# Shaping a minibinder against TfoX

Our target was the bacterial competence protein TfoX, or possibly one domain of it: MPSSESVLEYLKDQLSEVPDVRFRPMMGEYLLYVRGKLIGGLYDDMLLLKPTAGARSLLPDAPMEKPYGSSSGEGGRGGPEMLFVEDTDDRELLASVVLATADALPEPGKKPRNRKNIPQSNDLENPS

We started from this 94-residue helical minibinder: EELTEEEKEYLKELLNLAYKVDYYLKNFERFVKRRQFEHAFRQYEKLVRLFEEIFELIGENPELAREQYERILERIEEFERYSPELERLYRESQ

Structure prediction before any mutation:
Amino acid sequence: MPSSESVLEYLKDQLSEVPDVRFRPMMGEYLLYVRGKLIGGLYDDMLLLKPTAGARSLLPDAPMEKPYGSSSGEGGRGGPEMLFVEDTDDRELLASVVLATADALPEPGKKPRNRKNIPQSNDLENPS
Amino acid sequence: EELTEEEKEYLKELLNLAYKVDYYLKNFERFVKRRQFEHAFRQYEKLVRLFEEIFELIGENPELAREQYERILERIEEFERYSPELERLYRESQ
Repeated sequence: MPSSESVLEYLKDQLSEVPDVRFRPMMGEYLLYVRGKLIGGLYDDMLLLKPTAGARSLLPDAPMEKPYGSSSGEGGRGGPEMLFVEDTDDRELLASVVLATADALPEPGKKPRNRKNIPQSNDLENPS
Repeated sequence: EELTEEEKEYLKELLNLAYKVDYYLKNFERFVKRRQFEHAFRQYEKLVRLFEEIFELIGENPELAREQYERILERIEEFERYSPELERLYRESQ
């Protein structure tokens, strides 16, 4: 289900004091970027965040949701489970959660890629 | 037809509260349908307080708030379709 404009505007206001917040439209939903990192999005009017340790610690009772619900096919599962922010009232807590989520993710383009990307053993991912 | 800065600020505040209803109302309906009663009840309590706050604000300038008043009445009607269901499910889960 596409996300509504009213919910988007509400969340923009709730996050208005967080620096470098961007919602980017995608197929009726919105991708959420904080400090240039994709931390989650607005899916079916649910604010969903990547389930990092920091976010889980701040929201221990938050349910887990998939962005698109049930799978739409064998290869189209709707993605990994994400942390559903059911309570968005507390601006300070909300800011802490989105910033902690962003801080747990690697910086795009900041790692020294050429050395680490030598596929010495099918390694692998970026350290960070 | 031009609004004063005070009237613009009033409408902005009112719209933000009305949009907040849309977030929590959909959460409420979702949790009720999924039988997630504790989550649904938390949304229920937030919505009750939010509707009270909105009506207080509407009362400060009812003429300017008329469109949002009509919208909120529709949201209350939707909310009330699910709130007896929550009470029944909660009692049955005890």

The site combined a target helix bearing S6, V7, E9, Y10, L11 and D13, a strand bearing M46 and L47, and loops rich in acids, including D44, D45, E65, E86, D87 and D89. The binder faced it with its first two helices. Every structure and binding outcome you will meet here was computed, not measured. Each candidate was built from the best design so far and compared with it.

## Along the two contact helices

We began in the binder's first helix, with D to E at position 22 and R to E at position 30. This candidate was expected to be a much weaker binder. D22 had hydrogen-bonded to target S6, while R30 had paired with target D44 and rested against M46. Now no reliable complex emerged. Placing an acid beside D44 was a plausible cause, though the two mutations were not separated.

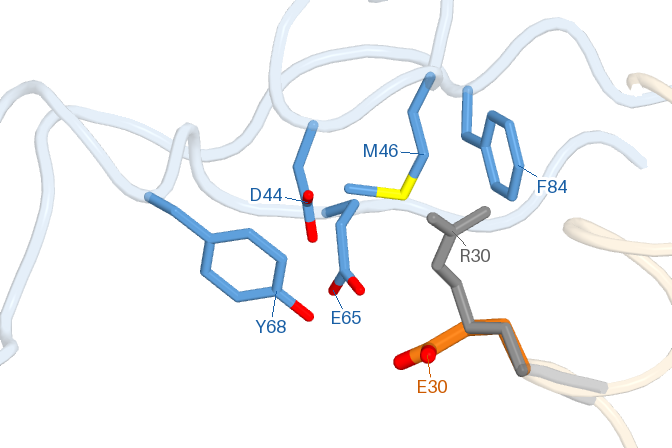
R to E at position 30 near target D44 and M46, with the old side chain gray, the new one orange and target residues blue. In every panel, a dashed line is a polar contact in that particular model; the discussion ignores those that don't recur across predictions.

Next, in the same helix, came Y to Q at position 23 and F to L at position 31. Together they were predicted to destabilize the complex severely. Y23 had nestled among target V7, Y10, L11, L47 and T88, hydrogen-bonding to the backbone of L47 and V85. F31 had covered target P63, F84 and E86. With both rings gone, the binder could not be placed with confidence, perhaps because too little nonpolar surface remained.

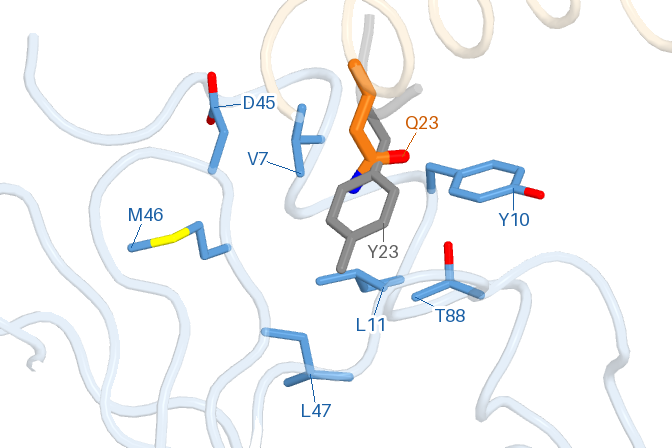
Y to Q at position 23, with target V7, Y10, L11 and L47.

In the second helix, H to F at position 39 left predicted binding about the same. The phenylalanine still touched target P63 but lost the histidine's packing and hydrogen bond with E86. New hydrogen bonds, from binder R42 to the target's D61 backbone and from binder Q43 to E86, may have compensated. The histidine stayed.

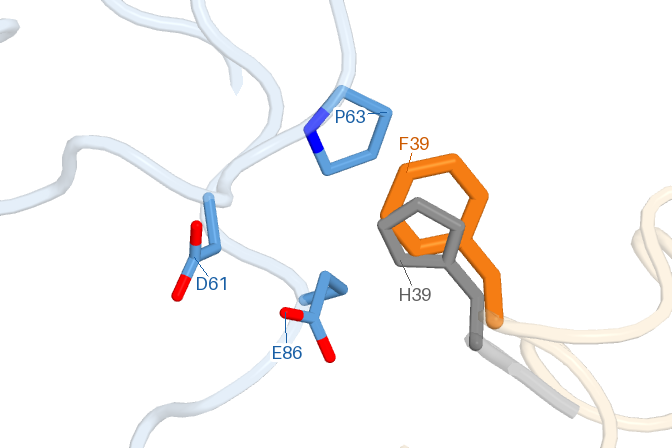
H to F at position 39, with target D61, P63 and E86.

N to E at position 27, in the first helix, was computed to be highly unfavorable. The asparagine had lain against target F84 and hydrogen-bonded to the backbone of E86. Glutamate gave no dependable binding arrangement. It is longer, lacks the amide's hydrogen-bond donor and brings negative charge toward an acidic loop, and any of these could have mattered.

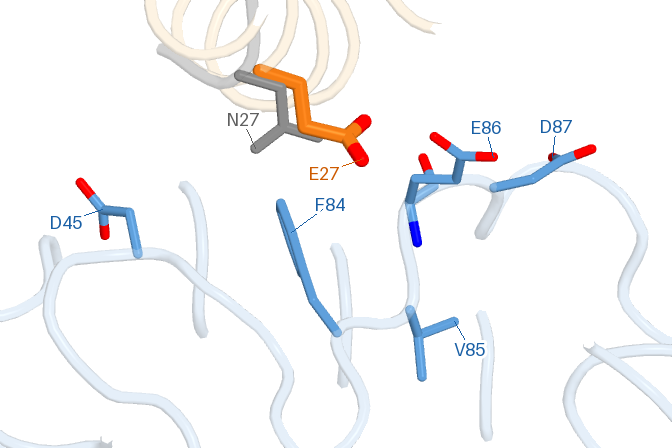
N to E at position 27, with target F84, V85, E86 and D87.

R to A at position 42, with K to R at position 46, made a far poorer predicted binder. Both sat in the second helix. Alanine gave up R42's salt bridge to target E86. The new arginine kept the lysine's bridge to target D87 but not to D89, and binder Y24 lost a hydrogen bond to D89. The pair seemed to loosen the hold on this acidic loop.

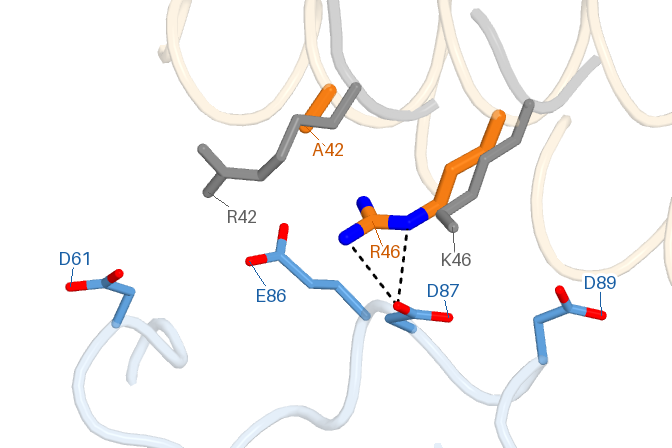
K to R at position 46 and R to A at position 42, with target E86, D87 and D89.

Back in the first helix, K to W at position 20 and Y to H at position 24 were predicted to weaken binding sharply. K20 had leaned on target Y10 and paired with D89, and Y24 had hydrogen-bonded along target D87, T88 and D89. The mutant had no convincing docked position. Tryptophan offers no charge and histidine has less reach than tyrosine, so either could have contributed.

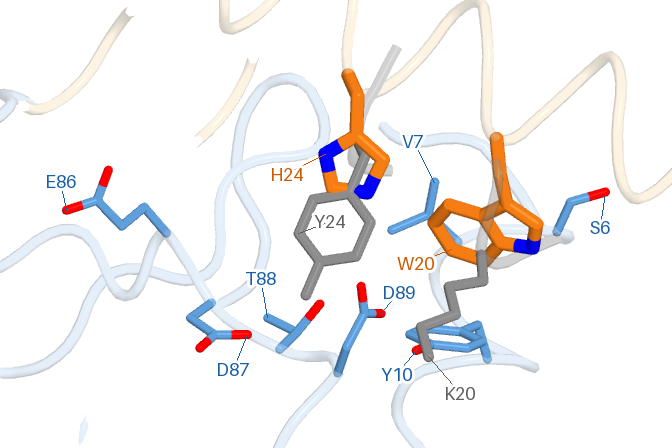
Y to H at position 24 and K to W at position 20, with target Y10, D87, T88 and D89.

## The target helix and the acidic loops

With Y to L at position 19 and D to S at position 22, we got a candidate expected to be a much weaker binder. Both positions faced the target helix. Leucine kept the tyrosine's contacts with target S6 and Y10 but not E9, and serine did not maintain the hydrogen bond to S6. Binder Y23 also slipped off target L11, although binder K20 gained packing against D89. We could not apportion the loss between the mutations.

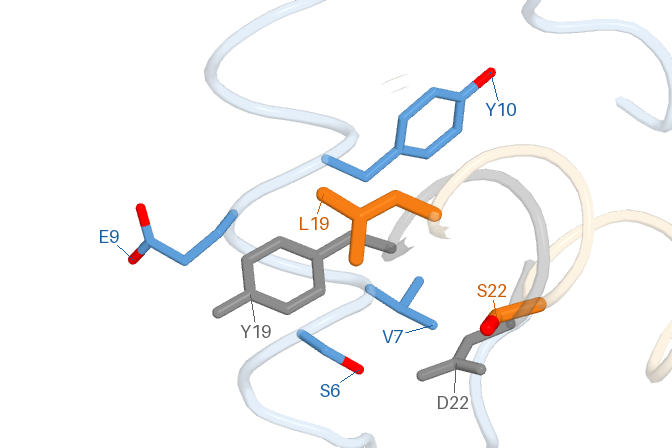
Y to L at position 19 and D to S at position 22, with target S6, E9 and Y10.

At the far end of the first helix, R to E at position 34 was predicted to destabilize the complex greatly. The arginine had formed a salt bridge with target E65, and the glutamate put a like charge beside it. Attraction had apparently become repulsion.

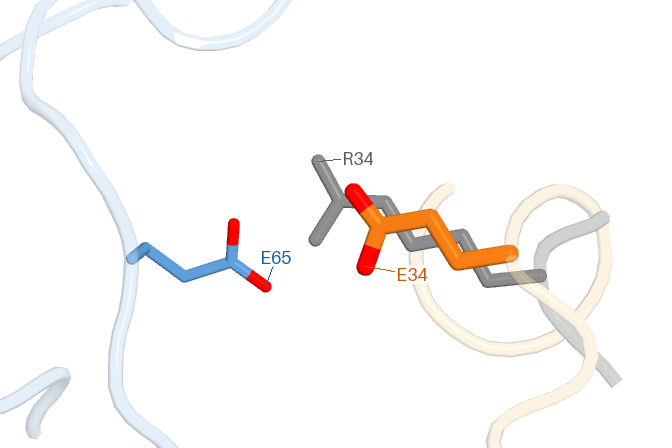
R to E at position 34, with target E65.

Earlier in that helix, N to L at position 16 gave a better predicted binder. The asparagine had hydrogen-bonded to target D13, whereas leucine packed against it. Why might that help? An exposed hydrogen bond competes with water and often earns little, while leucine buries nonpolar surface and suits a helix. This became the best design so far, and L16 was carried forward.

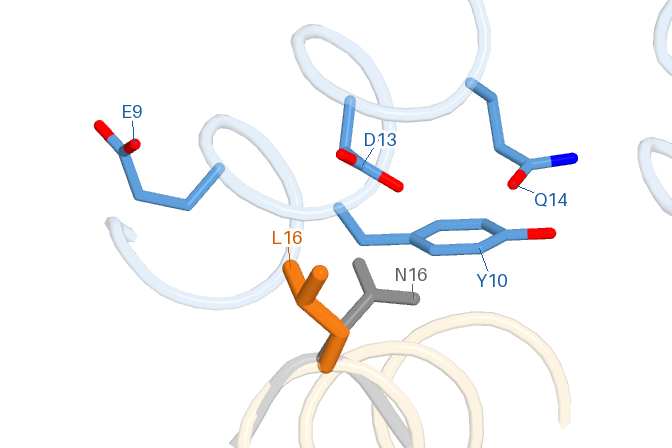
N to L at position 16, with target E9, Y10 and D13.

Y to M at position 23, combined with K to R at position 46, was computed to be strongly unfavorable. Methionine still reached target V7, Y10 and L11, but lost T88 and the tyrosine's backbone hydrogen bonds. Arginine again bridged to target D87 without D89. Binder D22 and Y24 also lost hydrogen bonds, to target S6 and D89 respectively, so the disturbance appeared to spread.

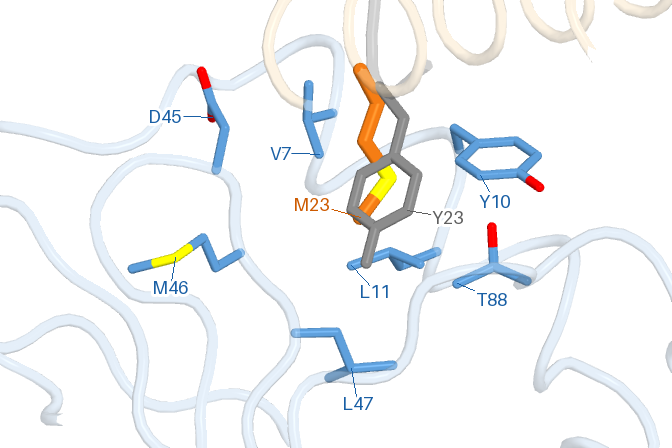
Y to M at position 23, with target V7, Y10, L11, L47 and T88.

Then came Y to K at position 19 and K to R at position 20, a far poorer predicted binder. The local contacts looked reasonable: K19 left target S6 but gained a salt bridge to E9, and R20 still engaged Y10 and D89. Elsewhere, binder Y24 lost a hydrogen bond to target T88, and binder H39 stopped packing against E86. These shifts did not clearly explain so large a drop.

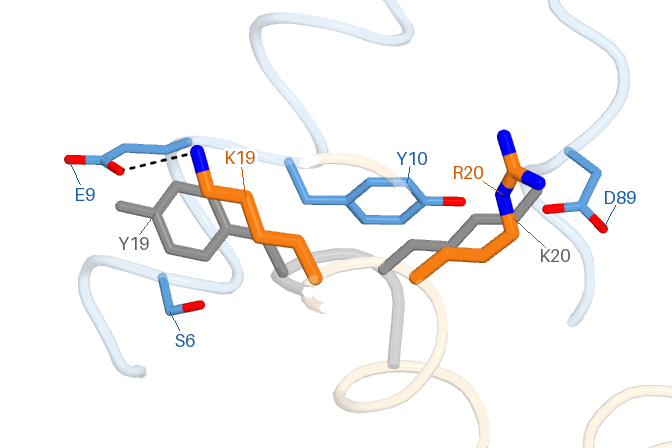
Y to K at position 19 and K to R at position 20, with target E9, Y10 and D89.

On its own, K to H at position 20 was predicted to weaken binding markedly. Histidine hydrogen-bonded to target Y10 and D89, but the salt bridge to D89 disappeared, as did binder Y24's hydrogen bond to T88. A mostly neutral ring was probably a poor substitute for lysine's charge. Given the arginine candidate, though, charge might not have been the whole story.

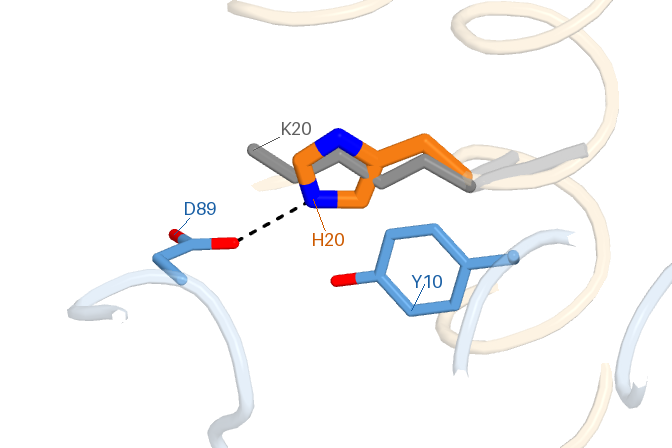
K to H at position 20, with target Y10 and D89.

D to E at position 22, this time alone, was expected to yield a weaker binder. Glutamate lost the hydrogen bond to target S6 and only grazed S4, S6 and V7. The charge was unchanged, so the extra length likely spoiled the geometry. The loss was milder than in our first candidate, hinting that position 30 had contributed there.

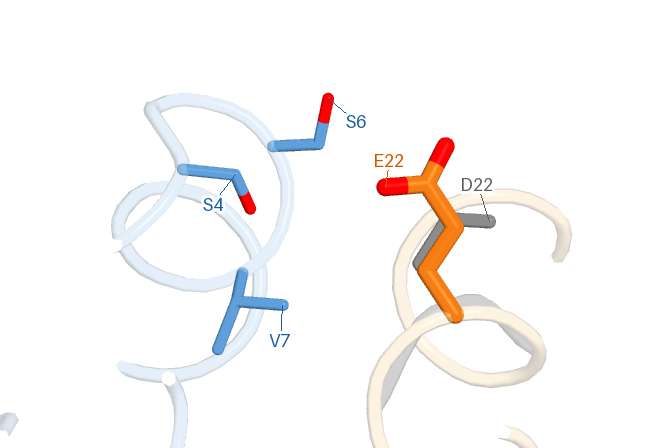
D to E at position 22, with target S4, S6 and V7.

One turn along, K to E at position 26 was computed to be unfavorable. The lysine had formed salt bridges with target D44 and D45. Glutamate touched D45 but set negative charge against it, presumably repeating the problem at position 34.

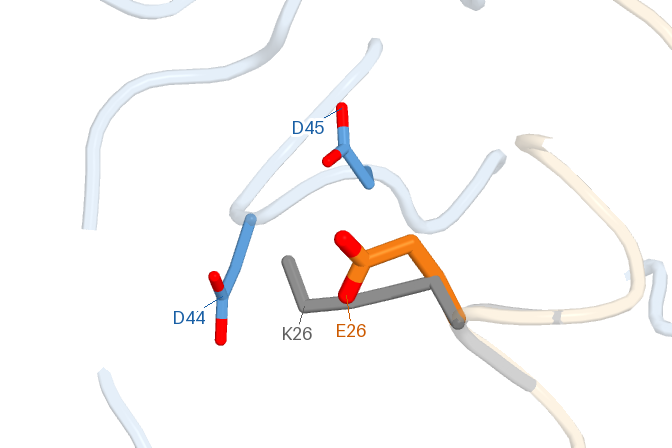
K to E at position 26, with target D44 and D45.

Y to G at position 19, together with H to F at position 39, was predicted to strengthen binding. Glycine merely brushed the target helix where tyrosine had packed, and phenylalanine again kept target P63 while releasing E86. Meanwhile binder Y23 gained contact with target L47, binder K26 with D44, and binder R42 with the D61 backbone. Removing the tyrosine may have let the binder settle closer. F39 had been neutral in an earlier background, but G19 was never tried alone, so the credit went to the pair. Both were carried forward in the new best design so far.

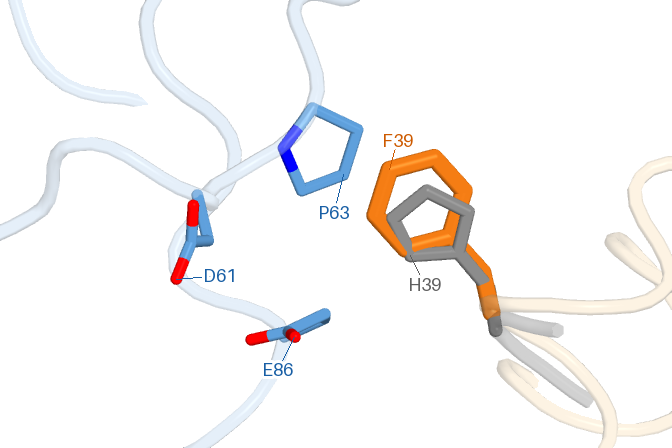
H to F at position 39, with target D61, P63 and E86.

## The binder's body and the center of the site

I to A at position 54, in the second helix, and Y to G at position 69, in the third, were computed to be roughly neutral. Neither position made a lasting target contact before or after, although binder Y23 lost its contact with target L11. The mutations were not kept.

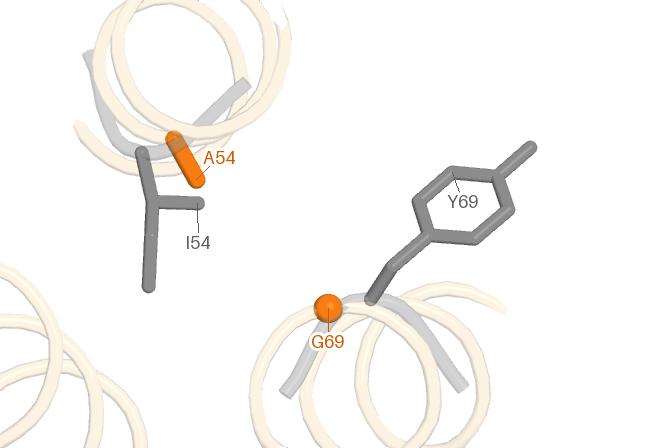
I to A at position 54 and Y to G at position 69, with no target residue close enough to draw.

R to K at position 71 and E to H at position 87 gave about as good a predicted binder as before. Both lay in the third helix and had no sustained contact with the target in either form, which probably explained the indifference. These were also set aside.

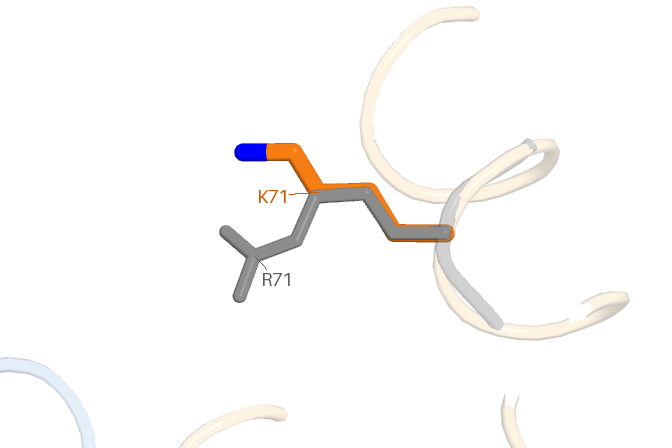
R to K at position 71, with no target residue close enough to draw.

Y to L at position 23 was predicted to destabilize the complex. Leucine retained target V7 and Y10 but lost L11, D45, L47, T88 and the backbone hydrogen bonds. Binder N27 also lost its bond to the target's E86 backbone, while binder Q43 gained one. In keeping with the glutamine and methionine candidates, this suggested that the pocket suited a long ring tipped with a hydroxyl.

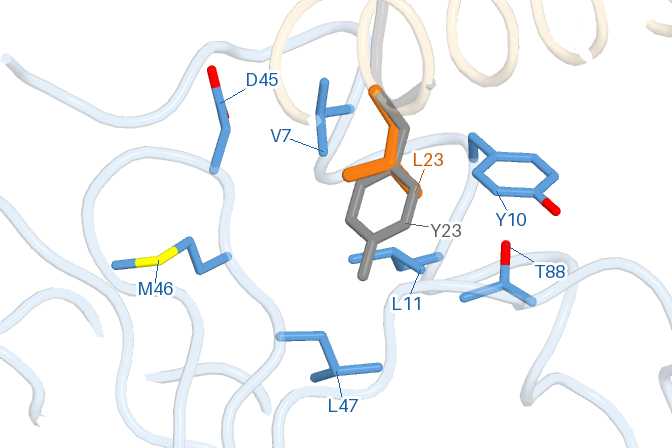
Y to L at position 23, with target V7, Y10, L11, L47 and T88.

## What the target asked of a binder

The best design overall carried N to L at position 16, Y to G at position 19 and H to F at position 39. It was expected to be a much stronger binder than the start, and its interface was modelled with confidence.

Its sequence was: EELTEEEKEYLKELLLLAGKVDYYLKNFERFVKRRQFEFAFRQYEKLVRLFEEIFELIGENPELAREQYERILERIEEFERYSPELERLYRESQ

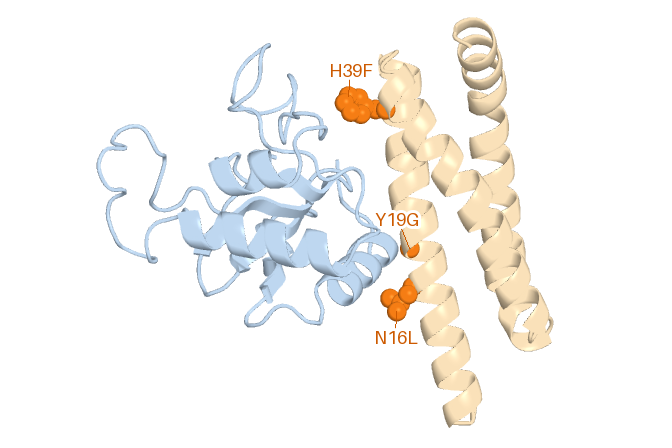
The final complex, with the target pale blue, the binder pale orange and side chains that differ from the start as orange spheres.

So what did the predictions favor? At the center, they favored binder Y23, filling the pocket around target V7, Y10, L11 and L47 and bonding to the backbone. Beside it, a neutral amide at 27 and a short acid at 22 did better than glutamate. Binder Y24 and F31 supplied rings against the target's loops, though each was changed only as part of a pair.

Around that center, they favored positive charge facing the target's acids: binder K20 at D89, K26 at D44 and D45, and R34 at E65. Binder R30, R42 and K46 fitted the same pattern, on evidence from paired mutations. At the edges, they favored leucine at 16, and glycine at 19 together with phenylalanine at 39.

They argued against putting acids opposite these loops, replacing the central tyrosine, or assuming that a side chain of the same charge would fit equally well.